# Mutating a nanobody against a DUF5018 domain protein

The target is a DUF5018 domain-containing protein from Echinicola, and the sequence used here may be just one domain of it. The binding site lies mostly on beta strands, where acidic side chains surround a small hydrophobic patch.

Target sequence: MLLSACLQSGLEELPAFEEADITNFRFEYRWINEEGNYPQLNVQGLETLTEVDATSGTVTCVVKVPNASQDFPESIRSQVALSELVGFADISNASTIQPTDGAPVLGQLADFSQGPYEYEITAANGNKKVWILEIAGFEK

The binder is a 113-residue nanobody, which starts as: QVQLQESGGGLVQPGGSLRLSCAASGTVSDLKILGWYRQAPGKERELVASINRKGYTLYAESVEGRFTISRDNVKNTLYLQMNSLKPEDTAMYYCRDFRSKSWGQGTQVTVSS

A model of the two together, with the target as the first chain:
Amino acid sequence: MLLSACLQSGLEELPAFEEADITNFRFEYRWINEEGNYPQLNVQGLETLTEVDATSGTVTCVVKVPNASQDFPESIRSQVALSELVGFADISNASTIQPTDGAPVLGQLADFSQGPYEYEITAANGNKKVWILEIAGFEK
Amino acid sequence: QVQLQESGGGLVQPGGSLRLSCAASGTVSDLKILGWYRQAPGKERELVASINRKGYTLYAESVEGRFTISRDNVKNTLYLQMNSLKPEDTAMYYCRDFRSKSWGQGTQVTVSS
Repeated sequence: MLLSACLQSGLEELPAFEEADITNFRFEYRWINEEGNYPQLNVQGLETLTEVDATSGTVTCVVKVPNASQDFPESIRSQVALSELVGFADISNASTIQPTDGAPVLGQLADFSQGPYEYEITAANGNKKVWILEIAGFEK
Repeated sequence: QVQLQESGGGLVQPGGSLRLSCAASGTVSDLKILGWYRQAPGKERELVASINRKGYTLYAESVEGRFTISRDNVKNTLYLQMNSLKPEDTAMYYCRDFRSKSWGQGTQVTVSS
């Protein structure tokens, strides 16, 4: 049983993480630039202030569109709207996130102009927690 | 549901300082994100700064480094310390509770030599 003793002593698993939390939320505006030989995806991160309340399971966001710049011209900036954003959540280590009740799918173009939205976080140990995302402000 | 009352505006010379206050009252159990907006004559209202309960902040580029937003969660009071004031800071300043979408009545800041 030497192999079993090595596995037991050297490969014992750490306890699975229990947390099923959202710790931050952020947004990007994406557009296709068709200059040159191939379409290029361009990305502009939006400025976001979040309030995370783990007791109630809520994330409240105020979103600000950055000022125009050379890489983010006014002709593009003027088109930015909550209906055409990509959202991302920072979540607990080894957890997963799923939209529920029709919430926008994260990591792809989606409409955040309604809400509030429901997301379910599943911790590594299987704990589940429902979180509410509220976008309380959108400033251009 | 939430009532906001600004104070501390006035006339100041360029390079001067002012401190604005906003007292919140009403039935709202928790204030989450609060902010200051301003509106100069003939212009749209613009965000100046915002702050969450933990003290994380977001500033307009035009005021970063000169203005400091802060809050007292016990007194439910929001502050704006305005240093190195410029004539372009002349505006009516408004307090905002983002979640309830409430506004205060405004306090006038005039920066003039």

Numbering runs sequentially along each chain, with no antibody numbering scheme. All structures and binding outcomes here are computed, not measured. Each round mutates the current lead, initially the starting nanobody, and is compared with it.

Round 1. The mutations are N52T and L58K, both in CDR2. N52 rests on target L49 and E51 and hydrogen-bonds to the backbone of target T50, while L58 lies against target E47, T48, L49 and K64. Is this variant a stronger binder? Prediction: No, it is much weaker. The model cannot place it reliably on the target. A lost hydrogen bond or a charge forced against target L49 could be responsible.

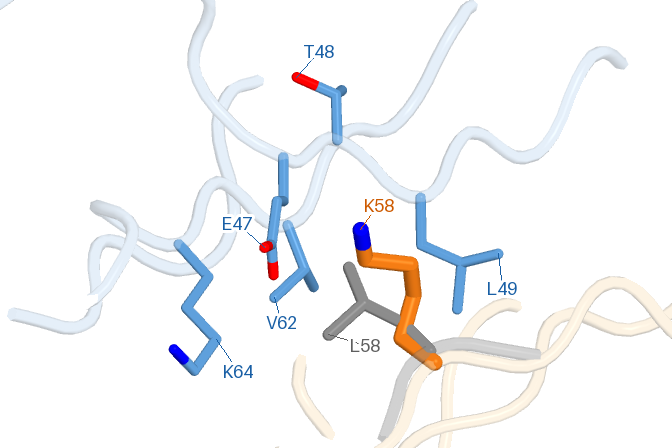
L58K overlaid on the earlier pose near target E47, T48, L49 and K64, with the old side chain gray, the new one orange and target residues blue. Only one of the repeated predictions is pictured each time, with dashes for its possible hydrogen bonds; the text counts only contacts that most of the models share.

Round 2. L58A trims the leucine covering target L49, and R99K replaces the CDR3 arginine that forms a salt bridge with target E134. What happens to binding? Prediction: It likely drops sharply. No dependable pose emerges. Lysine keeps the positive charge, so lost leucine packing is a plausible cause, though the two mutations are not separated.

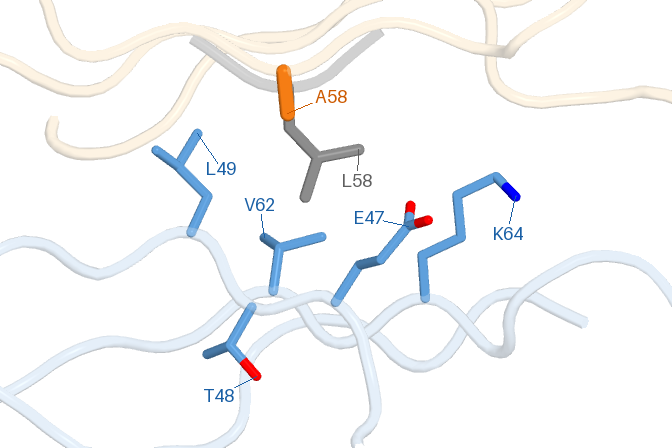
L58A overlaid on the earlier pose, beside target E47, T48, L49 and K64.

Round 3. N52F alone replaces the asparagine that bonds to the target's T50 backbone. Does this variant retain less affinity than the current lead? Prediction: Yes, far less. The binding pose becomes uncertain. Phenylalanine cannot make that side-chain hydrogen bond, and its ring may be too large for the space.

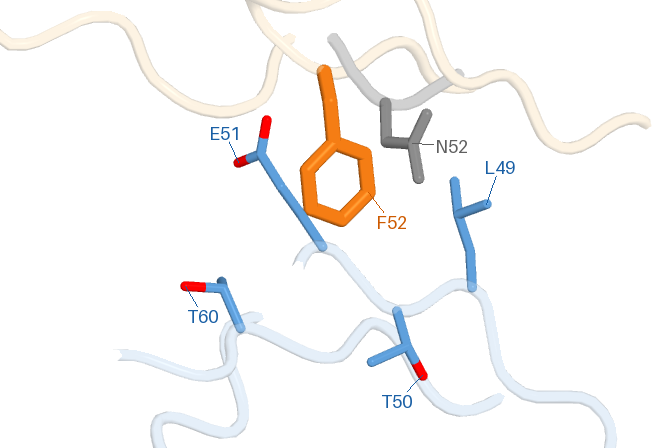
N52F beside target L49, T50 and E51.

Round 4. Y59D changes a CDR2 tyrosine with no consistent target contact, and F98V shrinks a CDR3 ring resting on target V62 and A136. Is binding better afterward, or not? Prediction: Better, yes, and this becomes the current lead. V98 keeps both contacts, D59 grazes target E47 and K64, and binder L58 stops packing against that lysine. The aspartate may complement target K64, but such faint contact explains little.

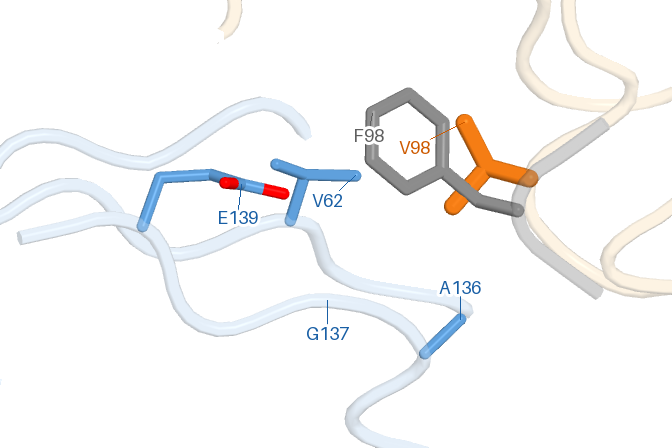
F98V beside target V62, A136 and G137.

Round 5. Y56S replaces a CDR2 tyrosine that only brushes target L49, while V98F restores the ring over target V62 and A136. With these in the binder, would the complex be more or less stable? Prediction: More stable, so the current lead now carries Y56S and Y59D, with F98 back in place. Both positions keep their partners, and binder I33 gains contact with target T50. Since valine and phenylalanine each appear at 98 in an improved design, either seems workable.

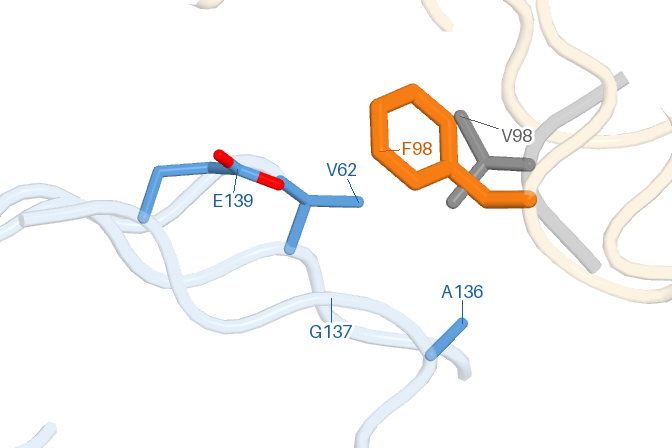
V98F beside target V62, A136 and G137.

Round 6. N52G removes the side chain bonded to the target's T50 backbone, and L58N makes the residue over target E47 and L49 polar. Can the pair be regarded as beneficial for engaging the target? Prediction: No, it is strongly detrimental. The model finds no convincing complex, perhaps because a hydrogen bond and hydrophobic cover disappear together.

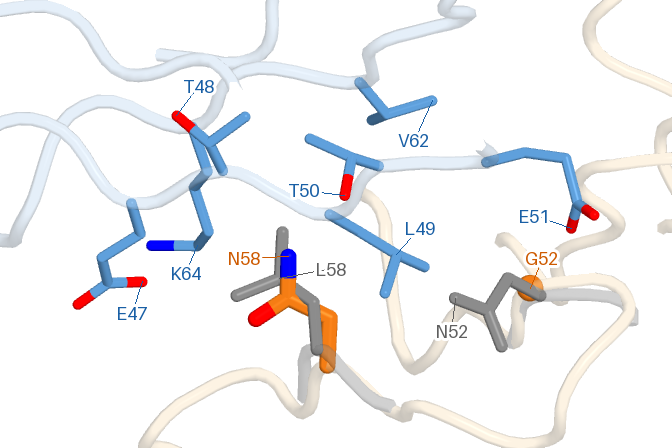
L58N and N52G overlaid on the earlier pose, near target E47, L49, T50 and E51.

Round 7. N52G, at the bond to target T50, is now paired with I33R. In CDR1, I33 nestles among target L49, T50, E51, T60, C61 and V62. Is this variant a stronger binder? Prediction: No, it is far weaker, with no trustworthy pose. Burying arginine in this partly hydrophobic patch is probably costly, but N52G could also account for the loss.

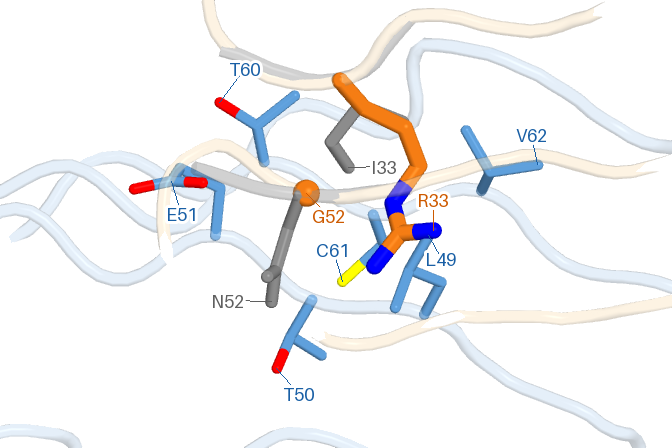
I33R and N52G overlaid on the earlier pose, near target L49, T50, T60 and V62.

Round 8. R53M changes a CDR2 arginine that leans on target E51 and hydrogen-bonds to it through the backbone. What happens to binding? Prediction: It likely stays put, and the current lead stands. Methionine preserves both interactions. Binder N52 also packs against target E51, while binder K54 gains a salt bridge to it and a hydrogen bond to the target's V52 backbone. The charge at 53 looks dispensable, possibly because K54 compensates.

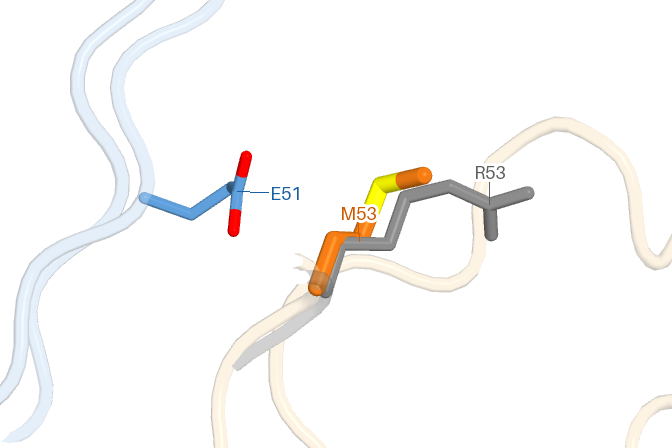
R53M beside target E51.

Round 9. S56R enlarges a residue that skims target L49, and L58V shortens the leucine on target E47 and L49. Does this variant retain less affinity than the current lead? Prediction: Yes, much less. R56 still hardly reaches the target, and V58 keeps target L49 but loses E47, although binder N52 gains target E51. Valine may be too short, though the arginine could contribute.

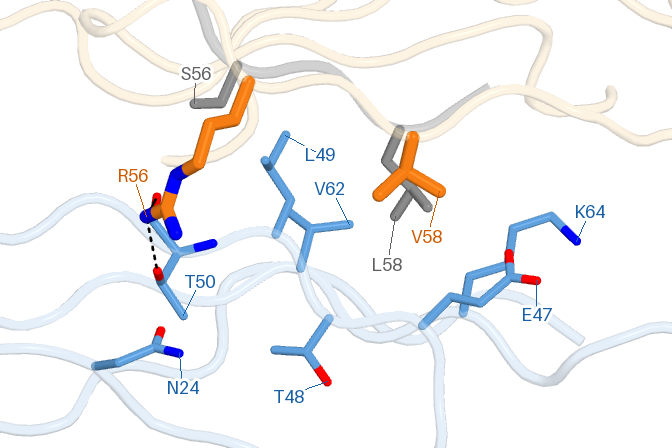
L58V and S56R near target E47, T48 and L49.

Round 10. K32Y replaces a CDR1 lysine that packs on target E51 and forms a salt bridge with target D53. R53K accompanies it, at the backbone bond to target E51. Is binding better, or not? Prediction: It is worse. Y32 touches both acids and hydrogen-bonds to target D53, while K53 keeps only the backbone bond. Among other shifts, binder E61 gains a salt bridge to target K64, and binder R99 loses its bridge to target E134. A neutral tyrosine may be a poor substitute for a charge pair.

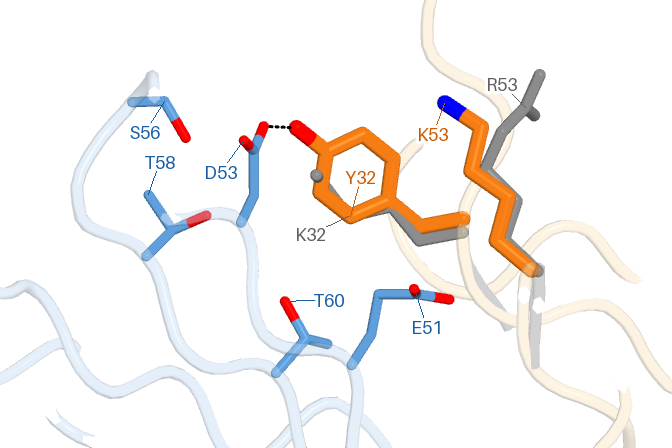
K32Y and R53K near target E51 and D53.

Round 11. S50K lengthens a CDR2 serine that lightly touches target L49. Would the complex be more or less stable? Prediction: Much less stable. The model cannot settle on a pose, which suggests there is little room for a long, charged side chain beside that leucine.

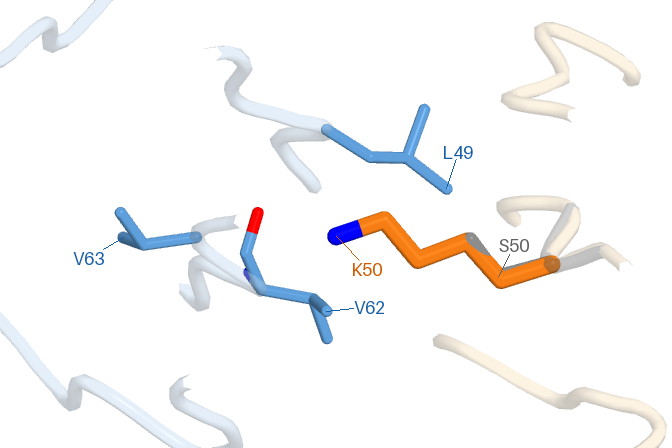
S50K overlaid on the earlier pose, near target L49, V62 and V63.

Round 12. I51L swaps a CDR2 isoleucine, only marginally in contact with target L49, for its isomer. Can this be regarded as beneficial for engagement? Prediction: No, it is detrimental. L51 makes the same faint contact, so the interface offers no explanation. Beta-branching may help hold the binder's own strand in shape.

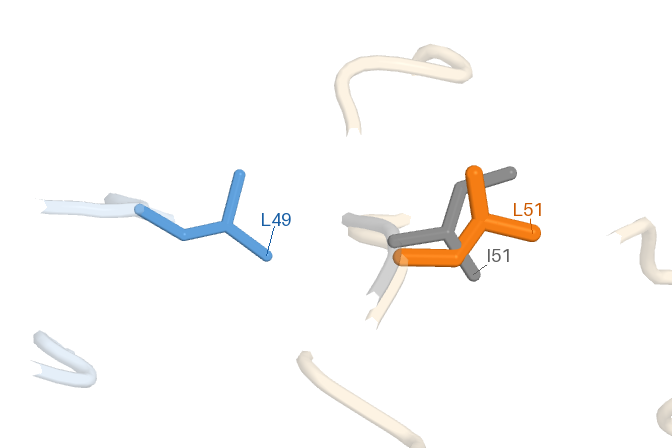
I51L near target L49.

Round 13. I51V shortens that same neighbor of target L49, and R99F replaces the arginine that packs on target T60 and pairs with target E134. Is this variant a stronger binder? Prediction: No, it binds about as well, and neither mutation is kept. V51 still grazes target L49 and remains beta-branched. F99 only brushes target T60, but binder K101 takes over the salt bridge to target E134, which may cushion the change.

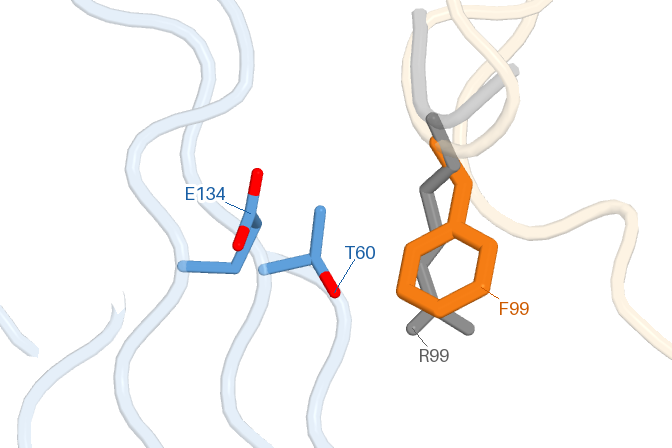
R99F near target T60 and E134.

Round 14. T57D puts a charge on a CDR2 residue at the fringe of target L49, and F98Y adds a hydroxyl to the ring on target V62 and A136. What happens to binding? Prediction: It likely goes down. D57 stays peripheral, and Y98 additionally reaches target G137. Binder I33 loses target T50, and binder E61 trades its hydrogen bond to target N67 for a salt bridge with K64. Either added polar group might disturb the fit.

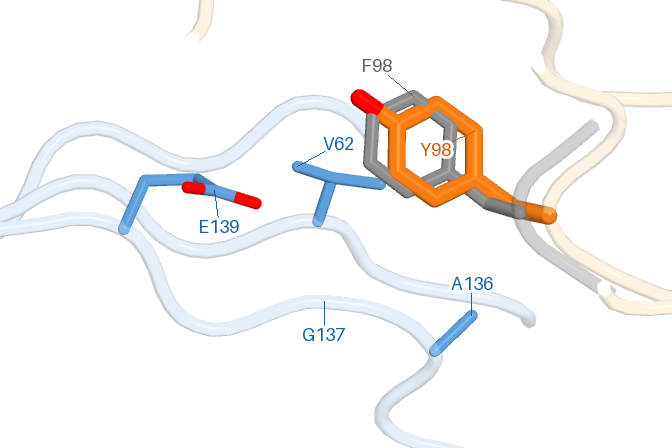
F98Y beside target V62, A136 and G137.

Round 15. V28I alters a CDR1 residue with no lasting target contact, and N52S shortens the asparagine bonded to the target's T50 backbone. Does this variant retain less affinity than the current lead? Prediction: Yes, far less. I28 stays off the interface, and S52 touches target L49 and E51 without making the bond. Binder K54 gains backbone hydrogen bonds with target E51 and V52, while binder I33 loses target T50. The missing bond at 52 is the likeliest cause.

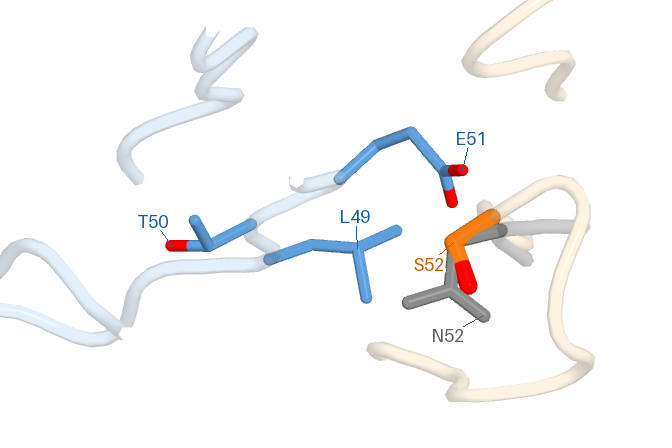
N52S beside target L49, T50 and E51.

Round 16. K32L removes the charge paired with target D53, and S56Y returns tyrosine to the edge of target L49. Is binding better, or not? Prediction: It is worse. L32 packs on target E51 but loses D53, Y56 remains peripheral, and binder R99 gains a hydrogen bond to target T60. Both the lost salt bridge and the restored bulk could matter.

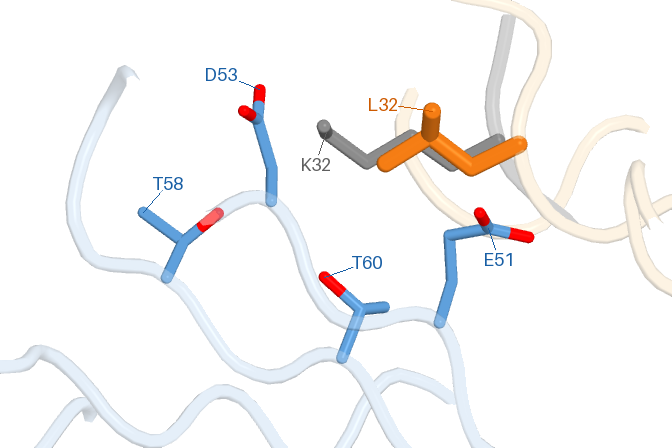
K32L near target E51 and D53.

Round 17. S50A removes the hydroxyl from the serine that skims target L49. Would the complex be more or less stable? Prediction: More stable, making this the current lead. A50 keeps the same light contact. A small nonpolar group probably suits the leucine's surroundings better than a hydroxyl, consistent with the predicted loss for lysine here.

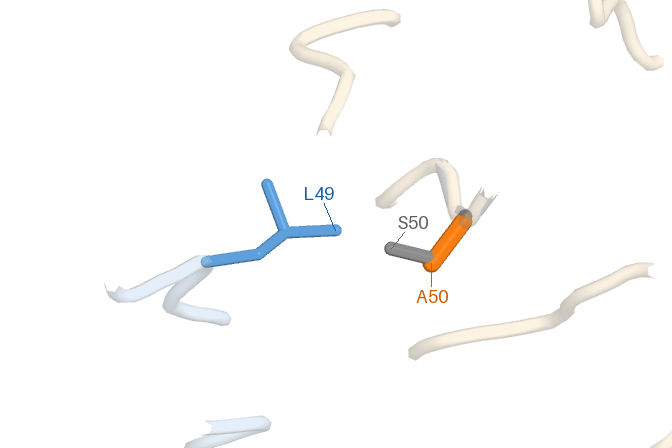
S50A near target L49.

The best design overall carries S50A, Y56S and Y59D. It has a confidently modelled interface and is predicted to bind far better than the start.

Final sequence: QVQLQESGGGLVQPGGSLRLSCAASGTVSDLKILGWYRQAPGKERELVAAINRKGSTLDAESVEGRFTISRDNVKNTLYLQMNSLKPEDTAMYYCRDFRSKSWGQGTQVTVSS

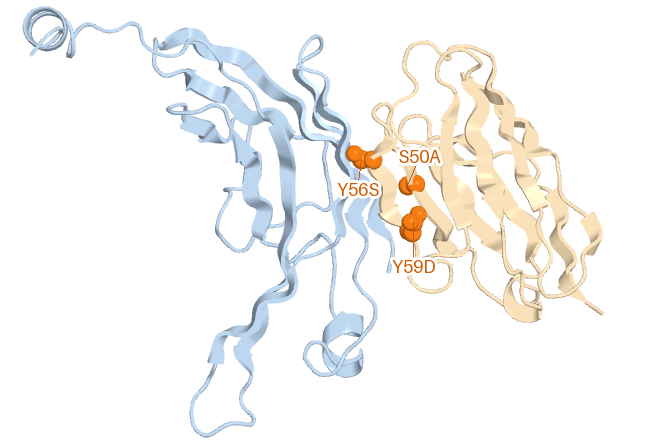
The final complex, with the target pale blue, the binder pale orange and the side chains that differ from the start as orange spheres.

So what does this target want? The predictions favor hydrophobic cover over its L49 and V62, supplied by binder I33, L58 and F98, and an asparagine at binder 52 to hydrogen-bond with the target's T50 backbone. Around that core, they favor positive partners for the target's acids: K32 for D53, and R99 or possibly K101 for E134. Framework residues Y37 and L47 contact target E139 but were never varied.

The retained mutations all sit at lightly contacting CDR2 positions. Alanine is favored at 50 on its own, whereas serine at 56 and aspartate at 59 only entered alongside other mutations. Position 53 tolerates methionine, probably because its hydrogen bond uses the backbone.

The predictions argue against lysine at 50, leucine at 51 and phenylalanine at 52. Every variant that replaced binder K32, I33, N52 or L58 was also predicted to bind worse, though nearly all carried a second mutation that may share the blame.